# A nanobody against a DUF3237 protein, side chain by side chain

The surface this nanobody covers is a stretch of beta strands and adjoining loops on a DUF3237 family protein from Burkholderiales. The strands present a methionine and several charged side chains, while the loops are rich in proline and glycine.

Target sequence: MIAPNEATSPFVPVLKPAGRIEVKVAPPMMLGELAGTERRLISILGGSVEVAGRVGQILPGGSDLQEVRADGTISLTARYAADFGDAGKLLIENTGLRREKRAGDDSRPEGGTPDGGPYFRGVLHFSAPPGALHWLNDSIFVSSGVREGGTVYLDIHQVC

Starting nanobody: QVQLVESGGGLVQAGGSLRLSCAASGFTTNKYDIYWYRQAPGKEREWVAAIDIDDGSTEYADSVKGRFTISRDNAKNTVYLQMNSLKPEDTAVYYCYVFEYRDYWGQGTQVTVSA

Folding the sequences together gives this model.
Amino acid sequence: MIAPNEATSPFVPVLKPAGRIEVKVAPPMMLGELAGTERRLISILGGSVEVAGRVGQILPGGSDLQEVRADGTISLTARYAADFGDAGKLLIENTGLRREKRAGDDSRPEGGTPDGGPYFRGVLHFSAPPGALHWLNDSIFVSSGVREGGTVYLDIHQVC
Amino acid sequence: QVQLVESGGGLVQAGGSLRLSCAASGFTTNKYDIYWYRQAPGKEREWVAAIDIDDGSTEYADSVKGRFTISRDNAKNTVYLQMNSLKPEDTAVYYCYVFEYRDYWGQGTQVTVSA
């Protein structure tokens, strides 16, 4: 085993603020249970994406497919598009988890409730056209979220 | 631990009214919605109405708009569903539901609307 100090110290990625998303959602459509997992579909109705110093409008037709595990953990896969006008249209995929907060999670959730509400984190991928949004294609992003009413709020960070 | 308890169901003739209650407890935050769902025999649960606990805004399924009203009494931590002009097709078990950390469902209250 190699001596542990500097040669084996883990690389800690730097997270850089990249923007925020507000997603308007419909009430869940219950799809029934499979093997102890409740399945549901949440239509995405609209909203806004602020990224790269620009604001886009979320287009209709997107959805969040969720599975609720027996322990209450929700896995989610959301796919939708946003229109940034002359900067083009952005495709967005967010794969994440939502569950009850546990000891040791996060003492300060960005974009979450002030008291540290549920664990709600995702991995974001973008597909962007050439131009001002193009750099979004070249990084992985993470999200921290909270739901208030029919709106999901996501703070987005670039993994550097 | 979140707990939801429905009450107020019963048998009523078509055209009648009922008021359902959902007593909610165990929340650690005031940032949640309460939903009413209903389930007719042999069907999946379907959404009926929603209220945002924080700002009081409401939404309704098309099948109940103008007939049902959802409301909240903040002092009692209770959400109500006032159901007017009831139809036989409104017959179902009515559940309150919270979408927060995880799914929380009440045990349900039976509403039966006779012709």
């Amino acid at each position: 085993m190699i001596a542990p100090n500097e040669a084996t110290s883990p690389f800690v990625p730097v997270l850089k603020p990249a923007g925020r998303i507000e997603v308007k959602v419909a009430p869940p459509m219950m799809l029934g249970e499979l093997a102890g997992t409740e399945r549901r579909l949440i239509s995405i109705l609209g909203g806004s994406v602020e990224v790269a110093g620009r604001v886009g409008q979320i287009l209709p037709g997107g959805s969040d497919l969720q599975e609720v595990r027996a322990d209450g953990t929700i896995s989610l896969t959301a796919r939708y598009a946003a229109d940034f006008g002359d900067a083009g249209k952005l495709l967005i995929e967010n794969t994440g988890l939502r569950r009850e907060k546990r000891a040791g999670d996060d003492s300060r959730p960005e974009g979450g409730t002030p008291d540290g509400g549920p664990y709600f984190r995702g991995v974001l991928h973008f597909s962007a056209p050439p131009g001002a949004l193009h750099w979004l294609n070249d990084s992985i992003f993470v999200s921290s979220g909270v739901r208030e009413g029919g709106t999901v709020y996501l703070d987005i960070h670039q993994v550097c | 631990q979140v707990q939801l308890v429905e009450s107020g169901g019963g048998l009523v003739q078509a055209g009648g009214s009922l008021r359902l209650s959902c007593a909610a407890s165990g929340f650690t935050t005031n940032k949640y919605d309460i939903y009413w769902y209903r389930q007719a025999p042999g069907k999946e649960r379907e959404w009926v109405a929603a209220i945002d606990i924080d700002d009081g805004s409401t939404e309704y399924a098309d099948s109940v708009k103008g007939r049902f009203t959802i409301s909240r009494d903040n002092a009692k931590n209770t959400v109500y569903l006032q159901m007017n002009s009831l139809k036989p097709e409104d017959t179902a078990v009515y559940y309150c539901y919270v979408f927060e950390y995880r799914d929380y469902w009440g045990q349900g209250t039976q509403v039966t609307v006779s012709a």

Every structure and binding effect here is computed, not measured. Each step mutates the baseline, meaning the best design so far. Residues are numbered sequentially along each chain, not by an antibody scheme.

## CDR1 and the target's Gly149 loop

Binder Asp33, in the CDR1 loop, rests against target Gly149. Briefly, what does D33R do to binding?

Result: It improves predicted binding, and D33R joins the baseline. Arg33 meets the same glycine, so the contacts offer no clear explanation. Its longer hydrocarbon stem may cover the exposed backbone better.

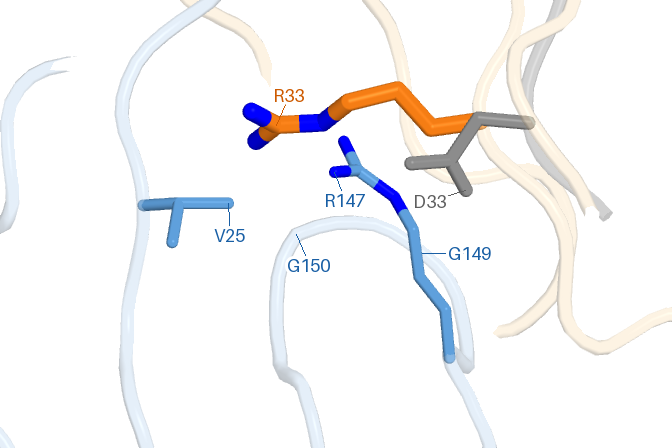
D33R beside target Val25, Arg147, Gly149 and Gly150, with the old side chain gray, the new one orange and target residues blue. Dashes in these pictures mark polar contacts in a single prediction; the discussion ignores those that don't recur across predictions.

Consider R33L, which replaces that arginine against target Gly149. Does it raise, lower or preserve binding?

Result: It roughly preserves modelled binding, and Arg33 stays. Leucine also lies against Gly149, suggesting that packing matters more here than positive charge.

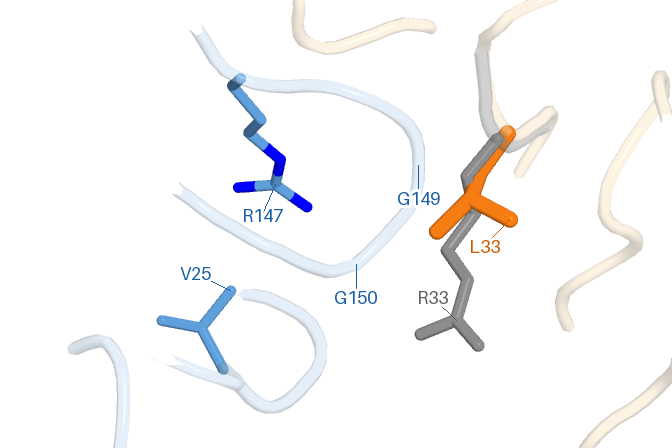
R33L with target Val25, Arg147, Gly149 and Gly150.

Binder Tyr35 lies against target Pro27 and Pro28 and hydrogen-bonds to Arg147, while binder Asp103 forms a salt bridge with target Arg40. What's the effect of Y35R/D103Q on binding?

Result: Strongly negative in the prediction, with no reliable bound structure. Arg35 may repel target Arg147, and glutamine cannot keep the salt bridge, but the two effects cannot be separated.

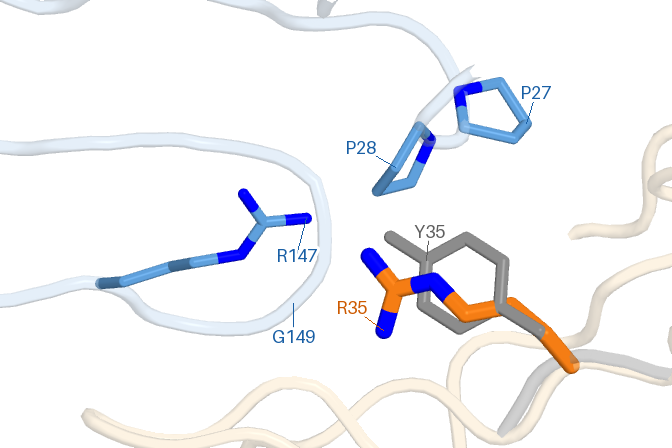
Y35R, overlaid on the earlier design's pose, near target Pro27, Pro28 and Arg147.

Binder Lys31 only grazes target Glu148 and Gly149. How would you describe the impact of K31H?

Result: Negative, most likely, as computed binding falls. Histidine makes the same faint contacts. It is mostly neutral, so it may lose a longer-range attraction to Glu148.

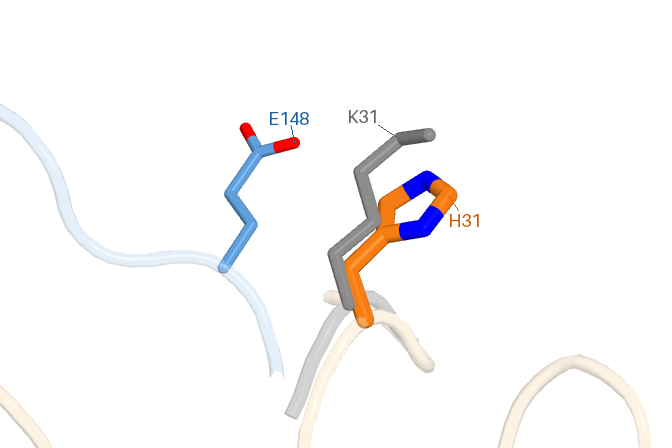
K31H beside target Glu148.

Binder Arg33 sits on target Gly149. So if we introduce R33Y, does binding go down?

Result: Yes, predicted binding drops. Tyrosine reaches both Gly149 and Gly150, and binder Tyr97 gains contact with target Pro28, so extra contacts are no guarantee of improvement. A rigid ring may fit this loop less well than arginine or leucine.

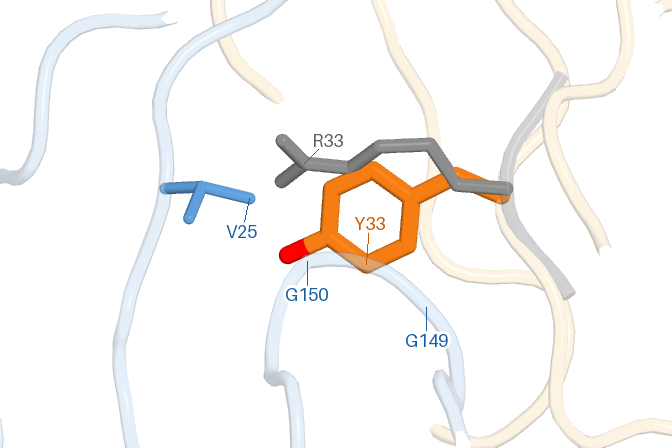
R33Y with target Val25, Gly149 and Gly150.

R33G removes the binder side chain that covers target Gly149. In short, what happens to binding?

Result: Modelled binding is badly impaired. Gly33 hardly reaches Gly149, binder Tyr35 loses its hydrogen bond to target Arg147, and binder Phe99 leaves target Arg40. A side chain at 33 probably helps seat the wider interface.

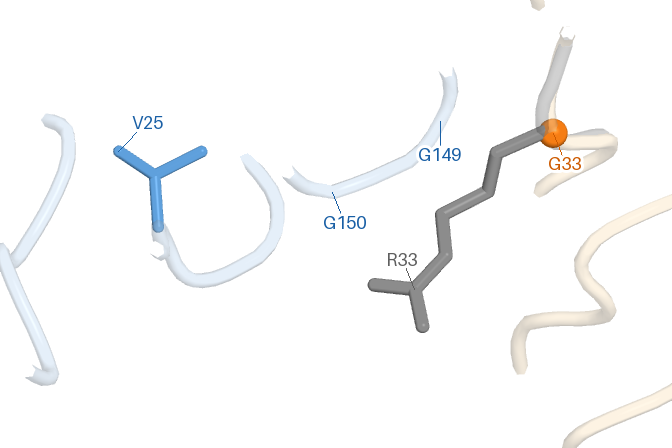
R33G with target Val25, Gly149 and Gly150.

## Around target Arg40, Arg98 and Glu148

Binder Tyr35 contacts target Pro27, Pro28 and Arg147, and the backbone of binder Glu100, in CDR3, hydrogen-bonds to target Arg98. Consider Y35H/E100Y. Does it raise, lower or preserve binding?

Result: It sharply lowers predicted binding, and the nanobody cannot be placed with confidence. Histidine may replace Tyr35 poorly, or the new tyrosine may disturb CDR3. Either or both could be responsible.

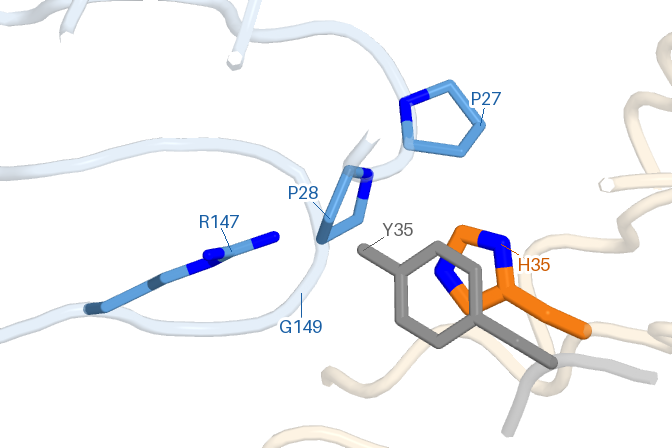
Y35H among target Pro27, Pro28, Arg147 and Gly149.

Binder Asp103 pairs its negative charge with target Arg40. What's the effect of D103N, which keeps nearly the same shape?

Result: Negative, by a large computed margin. Asn103 hydrogen-bonds to target Arg40 and Glu38 and rests against the latter, but the salt bridge is gone. Neutral hydrogen bonds apparently cannot replace the charge pair.

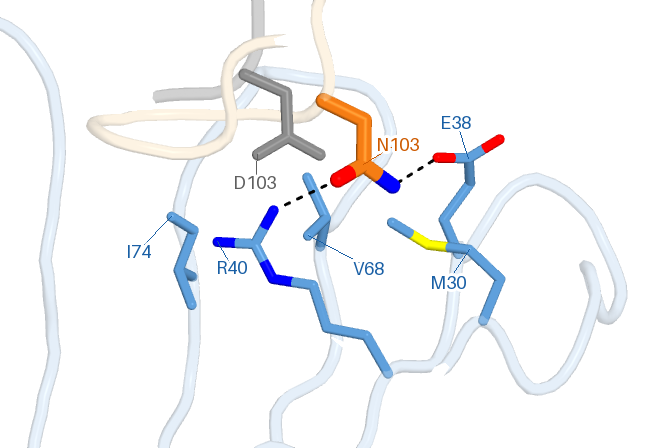
D103N with target Met30, Glu38 and Arg40.

Back in CDR1, binder Lys31 brushes target Glu148 and Gly149. How would you describe the impact of K31P?

Result: Very negative, most likely, since the prediction yields no dependable complex. Losing such light contacts hardly explains that. Proline restricts the backbone and may reshape CDR1.

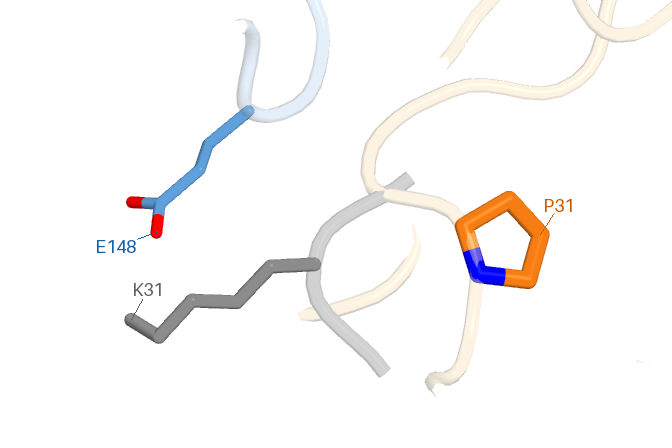
K31P, overlaid on the earlier design's pose, beside target Glu148.

## From target Met30 to the Pro118 loop

Binder Tyr97 lies on target Met30 and hydrogen-bonds to Arg40. Binder Phe99 touches target Pro28, Arg40, Ile42, Ile74, Arg98 and Arg147, with a backbone hydrogen bond to the last. So if we introduce Y97F/F99N, does binding go down?

Result: No, predicted binding goes up, and both mutations enter the baseline. Phe97 keeps the Met30 contact, and Asn99 hydrogen-bonds to target Arg98, while binder Glu100 loses its bond there. Binder Tyr101 gains contact with target Gly117. A purely nonpolar ring may suit Met30, but this step alone cannot credit either mutation.

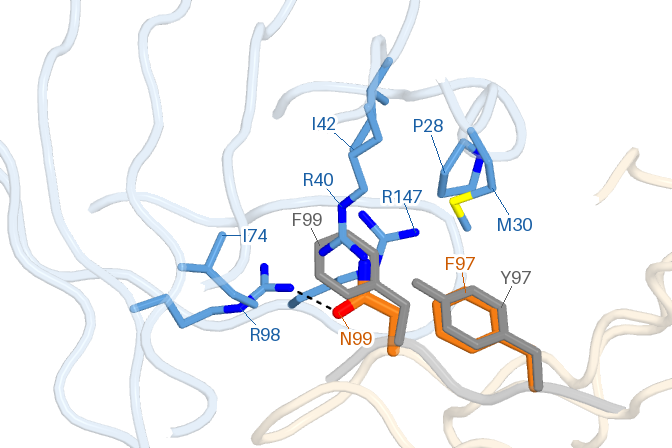
Y97F/F99N with target Met30, Arg40, Arg98 and Arg147.

Binder Tyr35 still covers target Pro27 and Pro28 and bonds to Arg147. Briefly, what does Y35E do to binding?

Result: It severely impairs computed binding. Glutamate scarcely reaches those residues. CDR3 contacts shift too: binder Asn99 bonds to target Arg40, binder Glu100 regains target Arg98, and binder Tyr101 trades target Gly117 for Arg98. A charged group is probably a poor cover for proline rings, even with an arginine nearby.

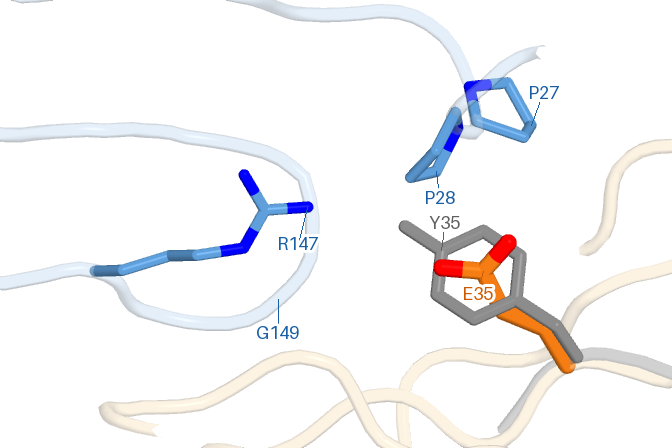
Y35E among target Pro27, Pro28, Arg147 and Gly149.

Binder Tyr101 leans on target Gly117 and Pro118. Consider Y101W. Does it raise, lower or preserve binding?

Result: It approximately preserves predicted binding, so the baseline stands. Tryptophan keeps Pro118 and exchanges Gly117 for target Glu100, while binder Asn99 gains a hydrogen bond to target Arg147. The larger ring seems to bring no net benefit.

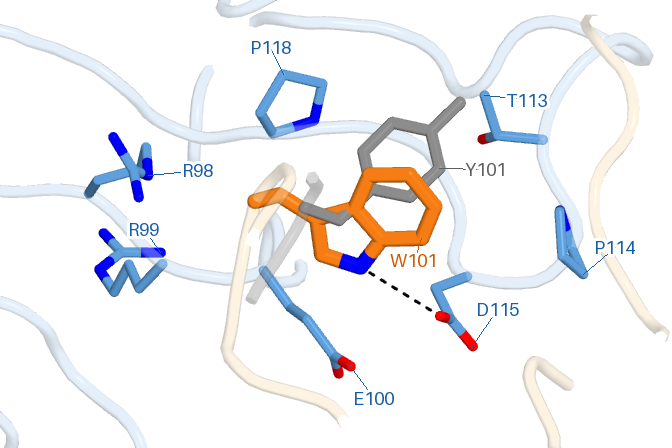
Y101W near target Arg98, Glu100 and Pro118.

Binder Asn99 hydrogen-bonds to target Arg98. What's the effect of the reversal N99F?

Result: Neutral, as modelled, and Asn99 stays. Phenylalanine contacts target Pro28, Arg40, Ile42 and Arg147 and bonds to Arg98 through its backbone, while binder Tyr101 loses target Gly117. Since either residue serves at 99, Y97F probably supplies the earlier gain.

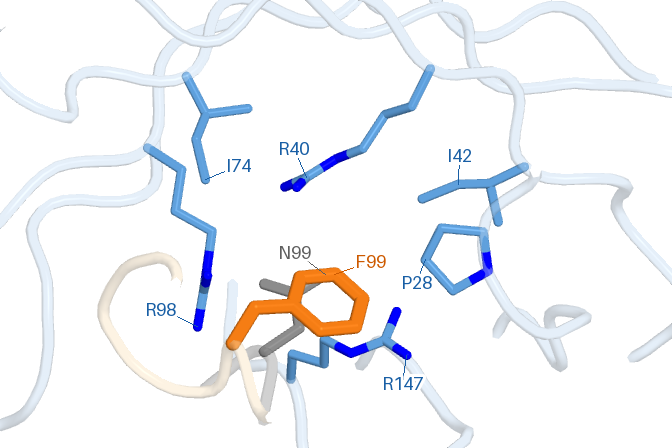
N99F with target Pro28, Arg40, Ile42, Arg98 and Arg147.

Binder Phe97 presses against target Met30. How would you describe the impact of F97T?

Result: Most likely very negative, with no trustworthy binding arrangement predicted. Threonine is probably too short to cover the methionine as phenylalanine and tyrosine do.

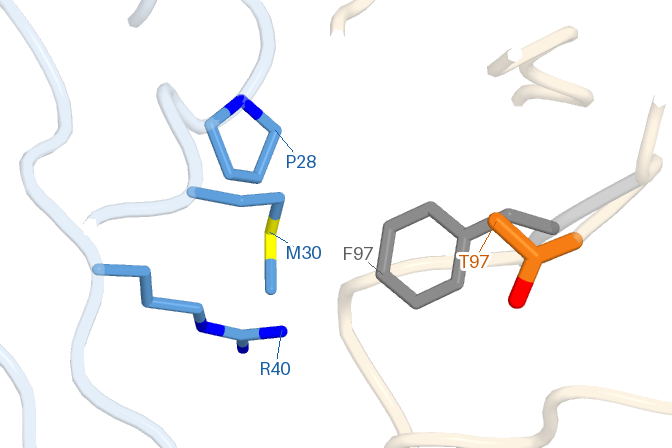
F97T with target Pro28, Met30 and Arg40.

Binder Tyr101 remains against target Gly117 and Pro118. So if we introduce Y101I, does binding go down?

Result: No, computed binding rises, and Y101I joins the baseline. Isoleucine keeps both contacts, adds target Glu100 and bonds to target Arg98 through its backbone. Binder Asn99 gains a hydrogen bond to target Arg147, and binder Glu100 meets target Glu148 and bonds to its backbone. A compact side chain may let CDR3 settle better than either aromatic ring does.

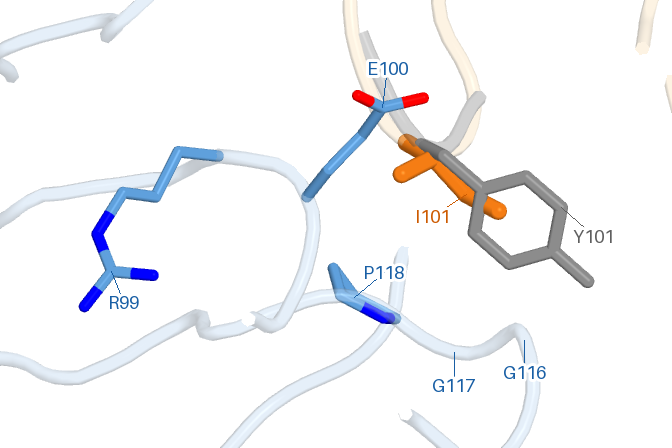
Y101I near target Glu100, Gly117 and Pro118.

## The target's proline pair and Arg147

Binder Tyr35 spans target Pro27 and Pro28 and hydrogen-bonds to Arg147. In brief, what does V in place of Y, or Y35V, do to binding?

Result: Essentially nothing is predicted to change, and Tyr35 stays. Valine keeps only Pro27, and binder Asn99 and Glu100 lose contacts with target Arg147 and Glu148, respectively. In exchange, binder Arg33 bonds to the backbone of target Val25 and reaches Gly150, and binder Asp52 meets target Gly149. Nonpolar contact with Pro27, helped by these shifts, appears sufficient.

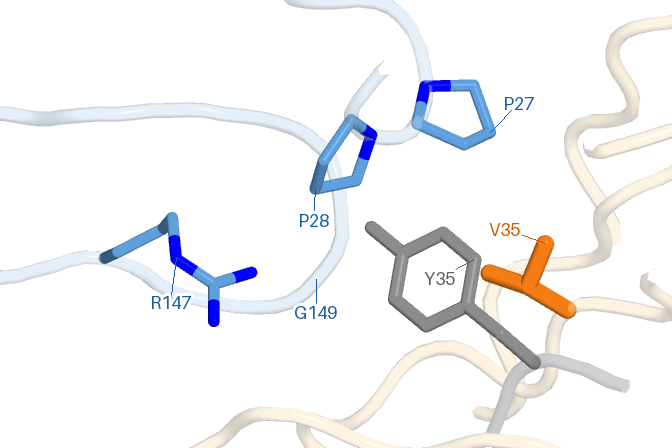
Y35V among target Pro27, Pro28, Arg147 and Gly149.

Binder Tyr35, on the target's prolines, and binder Asn99 both hydrogen-bond to target Arg147, and the Asn99 backbone bonds to target Arg98. Consider Y35R/N99D. Does it raise, lower or preserve binding?

Result: It greatly lowers predicted binding and leaves the bound structure uncertain. Both designs containing Arg35 fare badly, which suggests trouble with positive charge beside Arg147, though neither tests it alone.

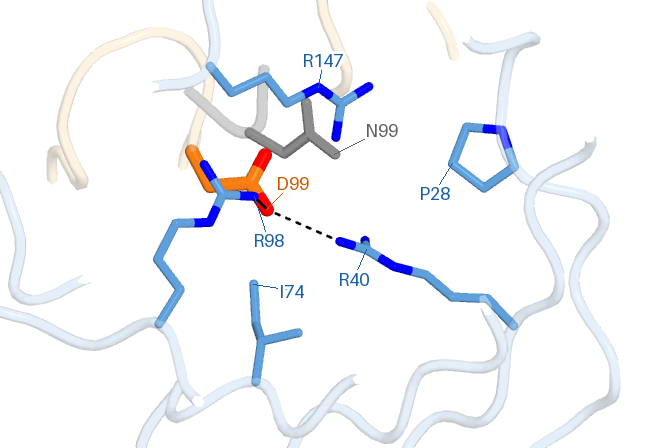
N99D near target Arg40, Arg98 and Arg147.

## The whole interface

The best design overall carries D33R/Y97F/F99N/Y101I. It is predicted to bind far better than the starting nanobody, and its interface is modelled with confidence.

Final nanobody: QVQLVESGGGLVQAGGSLRLSCAASGFTTNKYRIYWYRQAPGKEREWVAAIDIDDGSTEYADSVKGRFTISRDNAKNTVYLQMNSLKPEDTAVYYCFVNEIRDYWGQGTQVTVSA

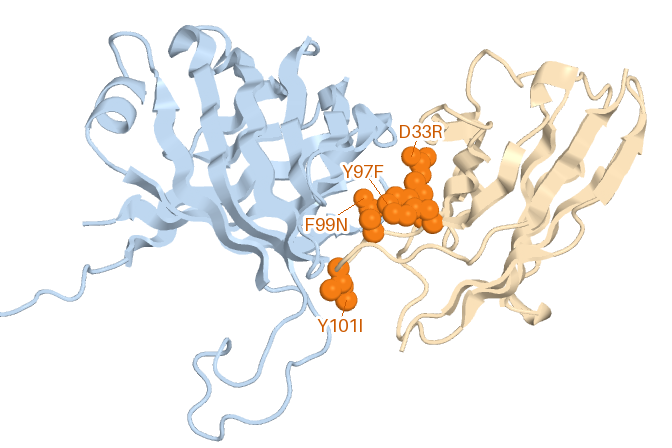
The final complex, with the target pale blue, the binder pale orange and side chains that differ from the start as orange spheres.

The predictions favor a binder that covers the target's nonpolar Pro27, Pro28 and Met30 and answers target Arg40 with a negative charge. That means an aromatic ring at binder position 97, probably best as phenylalanine, tyrosine or valine at 35, and aspartate at 103. Framework residues Tyr37, Trp47 and Trp105 of the binder also cover the nonpolar patch, though no step tests them.

At the target's loops, the predictions prefer arginine or leucine at binder position 33 against Gly149, isoleucine at 101 against Gly117 and Pro118, and lysine at 31 near Glu148. Position 99 accepts asparagine or phenylalanine.

They disfavor neutralizing Asp103, shrinking 97 to threonine, and placing glutamate, or probably arginine, at 35. Glycine, tyrosine and aspartate are poorer choices at 33, as are histidine and especially proline at 31.